Researcher: The target is a tail completion protein, possibly just one domain of it: MTLNQIISTIQSASESHKQVNKFIVGELDFTEENLKYYPLIWLVPNGFNFDTEGKKVTYNFMLMVLDRHFESQTNMIEVLSDTALILQDIITLCKRNTYQDDVFFSVNGNAEAIMDNKADILAGYGVEINVEVPYSESYCDIPL

The starting binder is a nanobody, numbered sequentially along its chain: EVQLVESGGGLVQAGGSLRLSCVASGIDIGNKLMAWYRQPPGNERDWVATIISRFSGYADSVKGRFTVSRDNAKNTLYLQMNSLEPEDTATYYCWDNSNGIWGQGTLVTVSS

Predicted structure:
Amino acid sequence: MTLNQIISTIQSASESHKQVNKFIVGELDFTEENLKYYPLIWLVPNGFNFDTEGKKVTYNFMLMVLDRHFESQTNMIEVLSDTALILQDIITLCKRNTYQDDVFFSVNGNAEAIMDNKADILAGYGVEINVEVPYSESYCDIPL
Amino acid sequence: EVQLVESGGGLVQAGGSLRLSCVASGIDIGNKLMAWYRQPPGNERDWVATIISRFSGYADSVKGRFTVSRDNAKNTLYLQMNSLEPEDTATYYCWDNSNGIWGQGTLVTVSS
């Protein structure tokens, strides 16, 4: 499974979730266009490590679920609760959709809350994830 | 009233380092979205770096050289700039997404 296929798996899981309105992949360039639709999922590729002895490649990502909090319209706790569930749902879908593959999704550390109490703000959760795939040793697939 | 004040700019030789500060008042910067932008002379503002929670992101042109951080005790956002190049010459602004507020900017000039 290539990096591009891993991103497509996470994107498909995210976009299949009925509460998710936007999926973004890339660096955290928070433009007006990127901050237009909510709840949004933001995936940031963050390198990989390579274990030839264990015959695996592990791709690292930041994964965030963000929504907007309006003091006059919504409770901050409800936004945090909903975005935490969306995050968990996306991880569950990724694991289910790759169940019979040699692909392993894991969460690294805590999901951290993002919040501000004062104005029209982003709120939600962010977490680091790791995706482990087999290292192919197929000589025939090398473009020589 | 929300206010952002940048400082730490100046003249530096290529290959040198600077640390910019952005002191916030009227808000708590907490773990919310904050960013650095820069405006080169005669050009539009370009995104430089974002911090949200413990996560940060960087424009390709500065990745590996610049580090964004914050100190909640001082209510201050930082930009550590290393291995400065003449192309880094710009006025640097901090930005608060929640209030849509910019600082006044601090000028960085990198000489060859």

Modeller: The structures and binding effects here may be plausible, but all are computed rather than measured.

Researcher: The first round is F55V, in the binder's CDR2. The phenylalanine rests against the target's M62, M64, G126 and V127. What happens?

Modeller: It ranks worse than the starting design, which remains our baseline. No reliable pose emerges. Valine is probably too short to cover the hydrophobic patch that the ring reaches.

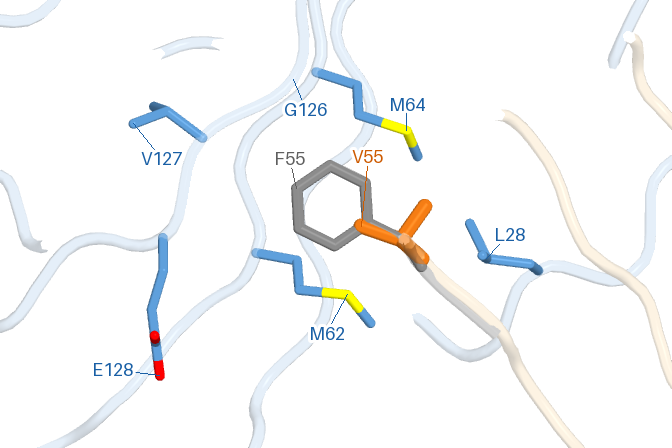
F55V laid onto the earlier pose near target M62, M64, G126 and V127, with the old side chain gray, the new one orange and target residues blue. These views use one predicted model apiece and draw its polar contacts as dashes; a bond that most other predictions lack is treated as absent in the text.

Researcher: Next come G26R and I27V in CDR1. The glycine's backbone hydrogen-bonds to target K118, which the isoleucine only grazes.

Modeller: Predicted affinity is about the same, so neither is kept. Neither new residue holds a steady contact, which suggests the K118 hydrogen bond contributes little.

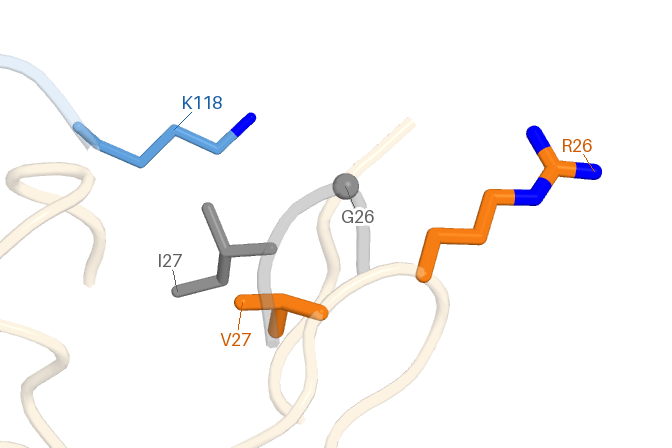
G26R and I27V beside target K118.

Researcher: What about R54Q in CDR2 with S98F in CDR3? The arginine lies against target E112, forms a salt bridge with it and hydrogen-bonds to the backbone of N110. The serine hydrogen-bonds to target D116 and touches I121.

Modeller: The pair is expected to hurt and is dropped. The pose is uncertain. Glutamine lacks the charge for a salt bridge and phenylalanine lacks serine's hydroxyl, so either could be responsible.

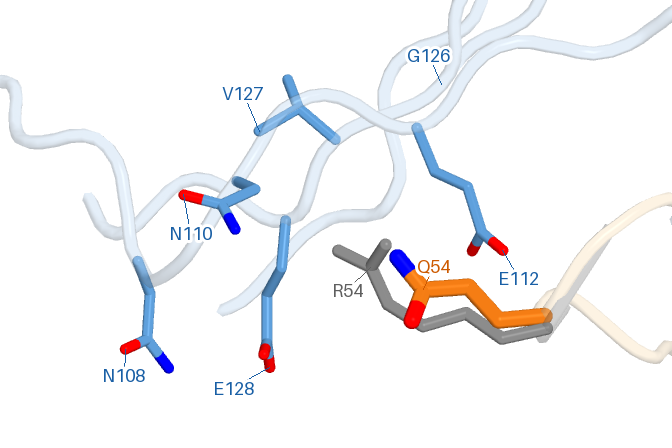
R54Q laid onto the earlier pose near target N110, E112 and E128.

Researcher: And G57L? This CDR2 glycine only brushes the target's E27 and L28.

Modeller: It underperforms in silico, and the baseline stands. Without a dependable pose, I can only suggest that leucine's length or shape fits this spot poorly.

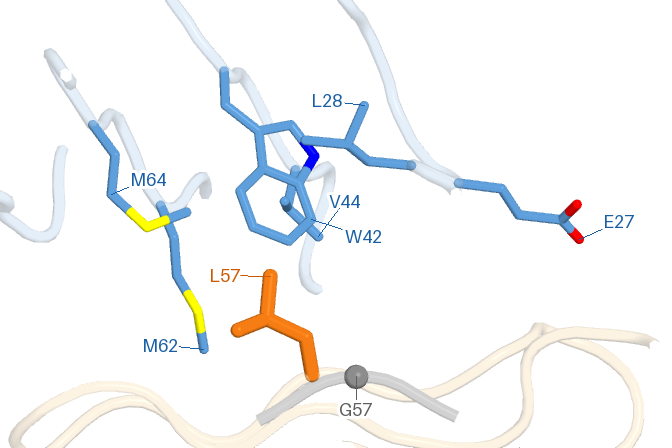
G57L among target E27, L28, W42 and V44.

Researcher: Suppose G26R comes alone, replacing the glycine whose backbone bonds to target K118.

Modeller: The ranking hardly moves, so we keep glycine. The arginine makes only glancing contact with K118 and appears to find no useful partner.

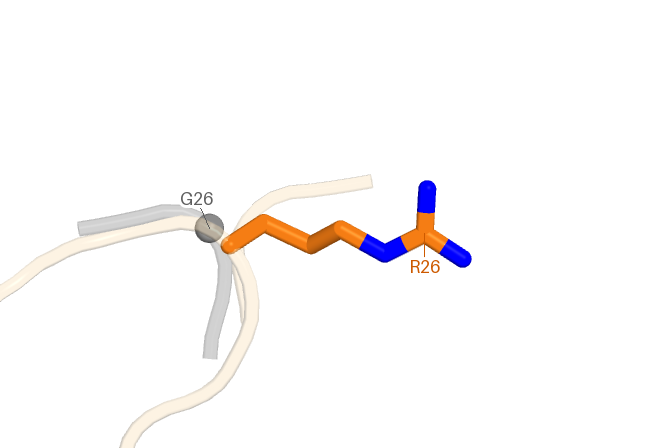
G26R, with no target residue close enough to draw.

Researcher: Now R54W with W95K. The binder's arginine engages target E112 and N110, while its CDR3 tryptophan just reaches target F30.

Modeller: The calculation disfavors this pair, and it is discarded. There is no trustworthy pose. Losing the salt bridge is a plausible cause, but so is trading a large aromatic residue for a charged one at position 95.

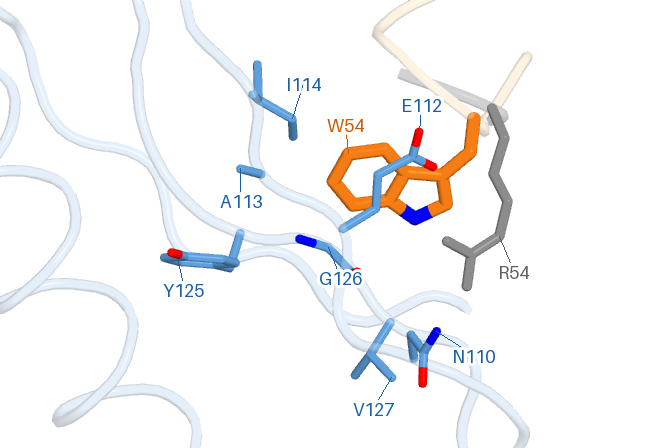
R54W laid onto the earlier pose near target N110, E112 and I114.

Researcher: How does G26Q fare, at that same backbone contact with target K118?

Modeller: It is expected to make little difference and isn't kept. Glutamine has no steady target contact, and the binder's S98 loses its packing against target I121. Position 26 seems indifferent among the residues tried.

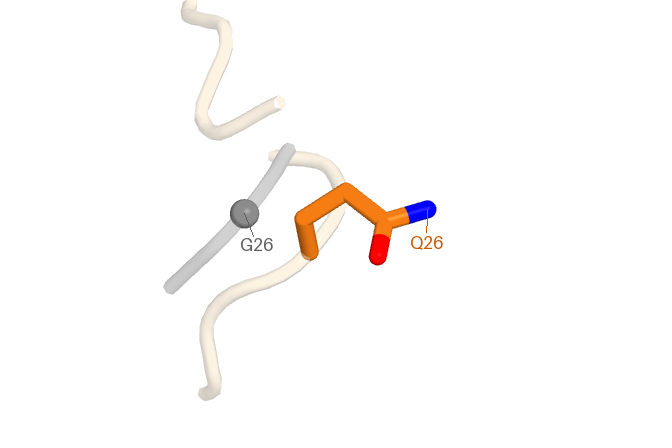
G26Q, with no target residue close enough to draw.

Researcher: Then G57V, replacing the glycine that skims target E27 and L28.

Modeller: Predicted affinity is far higher, and this becomes the baseline. Valine nestles against target W42 and V44. The framework contacts shift too: the binder's Y37 now hydrogen-bonds to target D29 and packs against D29 and T31. Meanwhile its W47 loses contact with target L28 and D29, and its T50 loses a hydrogen bond to the L28 backbone. Since leucine ranks worse than glycine, the gain probably reflects a compact hydrophobic side chain of the right shape.

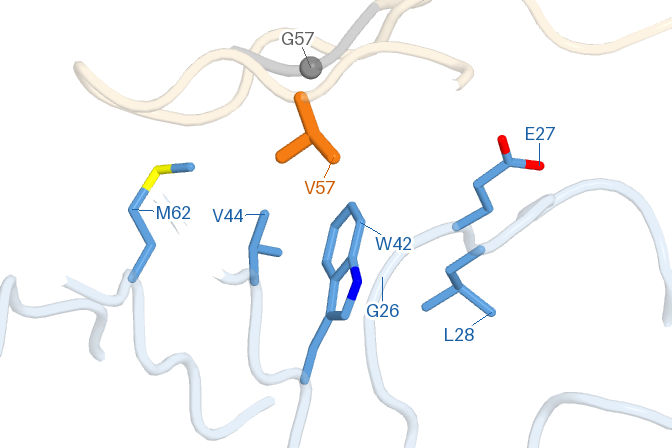
G57V beside target W42 and V44.

Researcher: What does S53N do? That CDR2 serine hydrogen-bonds to target E112.

Modeller: It ranks about level with the baseline, so serine stays. Asparagine keeps that bond and adds one to the backbone of target A113. The binder's W47 also regains target D29, and its R54 forms a salt bridge with target E128. The contacts don't explain why these additions bring no gain.

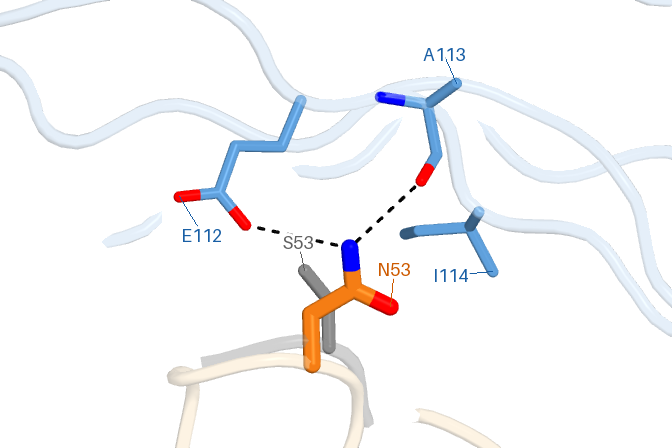
S53N beside target E112, A113 and I114.

Researcher: Next is V57T, where the binder's valine sits against target W42 and V44.

Modeller: It is strongly disfavored by the calculation, and valine stays. No convincing pose results. Threonine has nearly valine's shape, with a hydroxyl in place of one methyl, so the likely problem is a polar group on a hydrophobic surface.

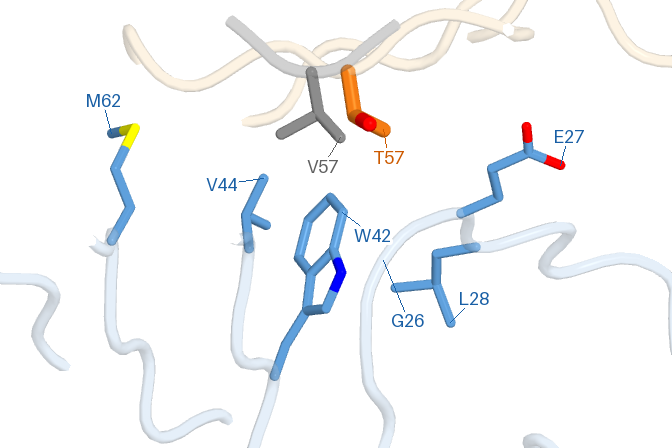
V57T near target W42, V44 and M62.

Researcher: Take F55Y and V57I together. In this baseline the phenylalanine contacts target M62, G126 and V127, and the valine contacts W42 and V44.

Modeller: The pair ranks far worse and is set aside. Tyrosine touches target M62, M64 and G126 but not V127, while isoleucine keeps both of valine's partners. An extra hydroxyl or an extra carbon could upset a close fit, but this round can't separate them.

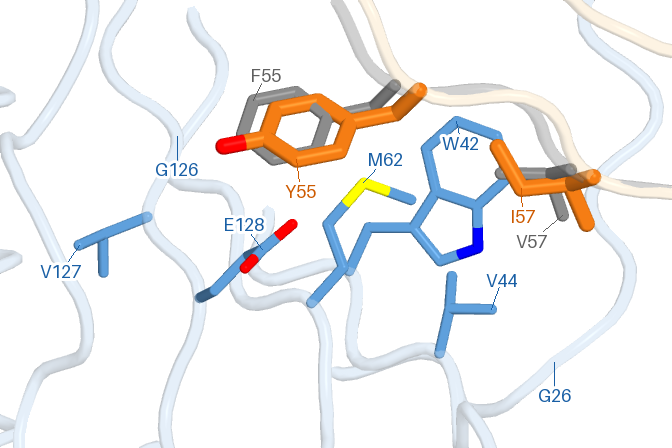
F55Y and V57I near target W42, V44, M62 and G126.

Researcher: How about S56I in CDR2 with N97Y in CDR3? The serine grazes target M62, and the asparagine is in faint contact with target F30, D116, D120 and L122.

Modeller: Together they outperform the baseline in silico, and both are carried forward. Isoleucine still only grazes M62, whereas tyrosine packs against F30 and L122. The binder's R54 also gains a salt bridge with target E128. The aromatic packing is a plausible reason, though neither mutation is isolated here.

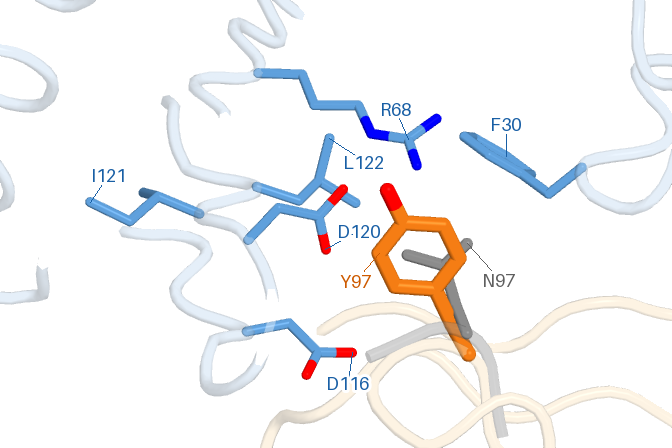
N97Y among target F30, D116, D120 and L122.

Researcher: Now F55Y with Y97R. The phenylalanine covers target M62, M64, G126 and V127, and the tyrosine lies on F30 and L122.

Modeller: Predicted affinity is much lower, so the baseline holds. The new Y55 touches target M62, M64, I114 and G126 and hydrogen-bonds to the G126 backbone, but again misses V127. R97 makes a salt bridge and a backbone hydrogen bond with target D120 and touches L122, while sitting near the like-charged R68. The binder's T50 gains packing on target F30, and its K32 loses packing on D116. F55Y now appears in two large losses, making it a suspect.

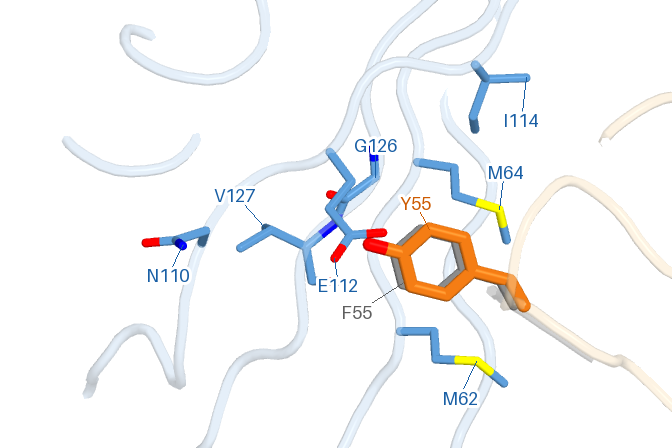
F55Y near target M62, M64, I114, G126 and V127.

Researcher: What of N31Q in CDR1 with S98M in CDR3? In the present baseline, the asparagine only brushes target M115, and the serine only brushes A119.

Modeller: They are expected to hurt a great deal, and neither is kept. Glutamine skims target M115 and D116, methionine lies against D120, and the binder's F55 loses target V127. A greasy side chain may be ill suited to that acidic spot, but these modest changes don't clearly explain so large a loss.

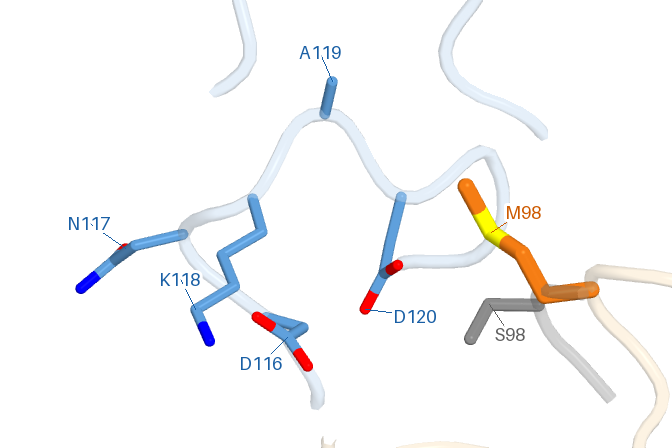
S98M near target D116, A119 and D120.

Researcher: And Y97R alone, replacing the tyrosine that rests on target F30 and L122?

Modeller: It is favored by the calculation and becomes the baseline. Arginine forms salt bridges with target D116 and D120, hydrogen-bonds to the D120 backbone and keeps the L122 contact. The binder's W47 regains target D29, while its K32 loses packing on D116. Pairing with two acids apparently outweighs losing F30 and approaching the positive R68. This also points to F55Y as the cause of the loss when the two are combined, despite tyrosine's extra hydrogen bond.

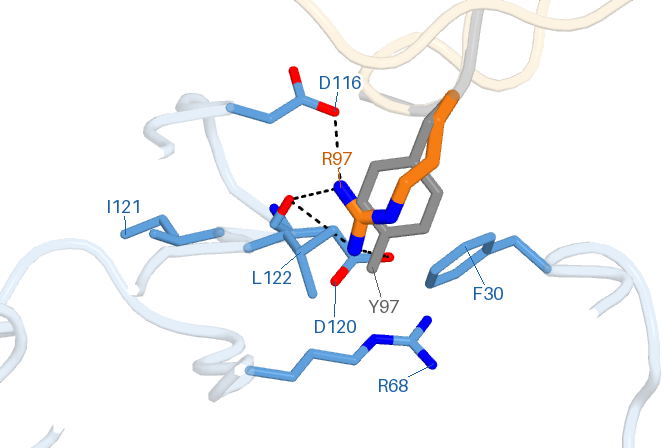
Y97R among target R68, D116, D120 and L122.

Researcher: Consider R97Y with S98A. The arginine pairs with target D116 and D120 and touches L122 near R68, and the serine now hydrogen-bonds to D116.

Modeller: This ranks worse, so arginine and serine stay. Tyrosine returns to target F30 and L122, and alanine scarcely reaches D116 and I121. Giving up the salt bridges could account for the drop, so the cost of losing the serine's bond is unclear.

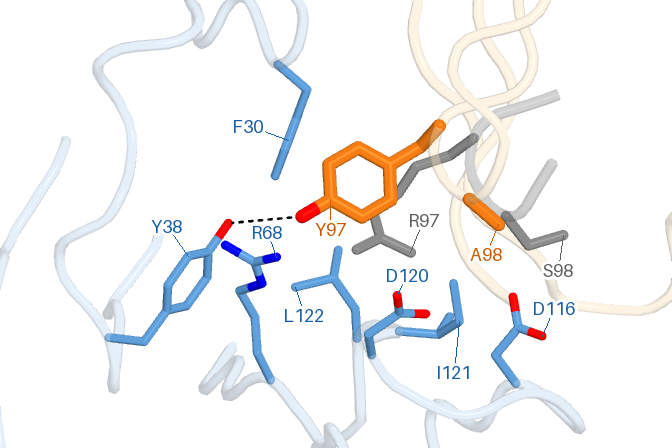
R97Y and S98A near target F30, D116, D120 and L122.

Researcher: What about I52V with F55L in CDR2? The isoleucine contacts target I114, and the phenylalanine spans M62, M64, G126 and V127.

Modeller: The pair underperforms badly in silico and is dropped. The pose is unreliable. Both side chains shrink, probably leaving the hydrophobic surface poorly covered, though I can't divide the loss between them.

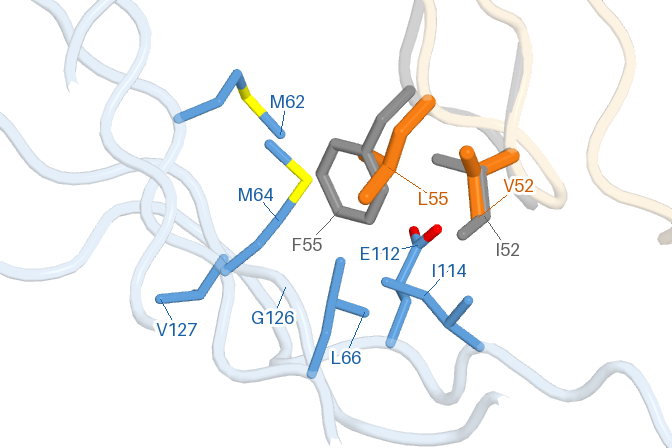
F55L and I52V near target M62, M64, I114 and V127.

Researcher: Which design is best overall?

Modeller: The one carrying S56I, G57V and N97R relative to the start. It ranks far better than the starting design and has a confidently predicted interface.

Its sequence is: EVQLVESGGGLVQAGGSLRLSCVASGIDIGNKLMAWYRQPPGNERDWVATIISRFIVYADSVKGRFTVSRDNAKNTLYLQMNSLEPEDTATYYCWDRSNGIWGQGTLVTVSS

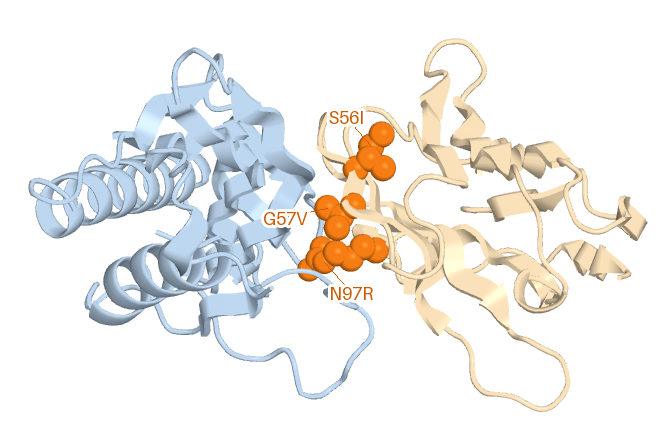
The final complex, with the target pale blue, the binder pale orange and side chains that differ from the start as orange spheres.

Researcher: So what does this target want from a binder?

Modeller: The predictions favor closely fitted hydrophobic residues in CDR2, flanked by positive charges. The clearest preferences are valine at 57, against target W42 and V44, and phenylalanine at 55, over M62, M64, G126 and V127. Arginine is favored at 97, where it reaches target D116 and D120. The binder's R54 similarly pairs with target E112 and E128, although its replacements, like that of I52 on target I114, come only in paired mutations.

In the final model, the binder's S53 hydrogen-bonds to target E112, and its K32 and S98 engage D116. Its L33, Y37, W47, W95 and W102 share the target's E27 to T31 loop. The contribution of I56 is unresolved, and the mutations at binder positions 26, 27 and 53 change little.

The predictions argue against glycine, leucine or threonine at 57, against shrinking the side chain at 55 or adding a hydroxyl to it, and against giving up the arginines that face the target's acids. Extra contacts alone are not enough to raise predicted affinity.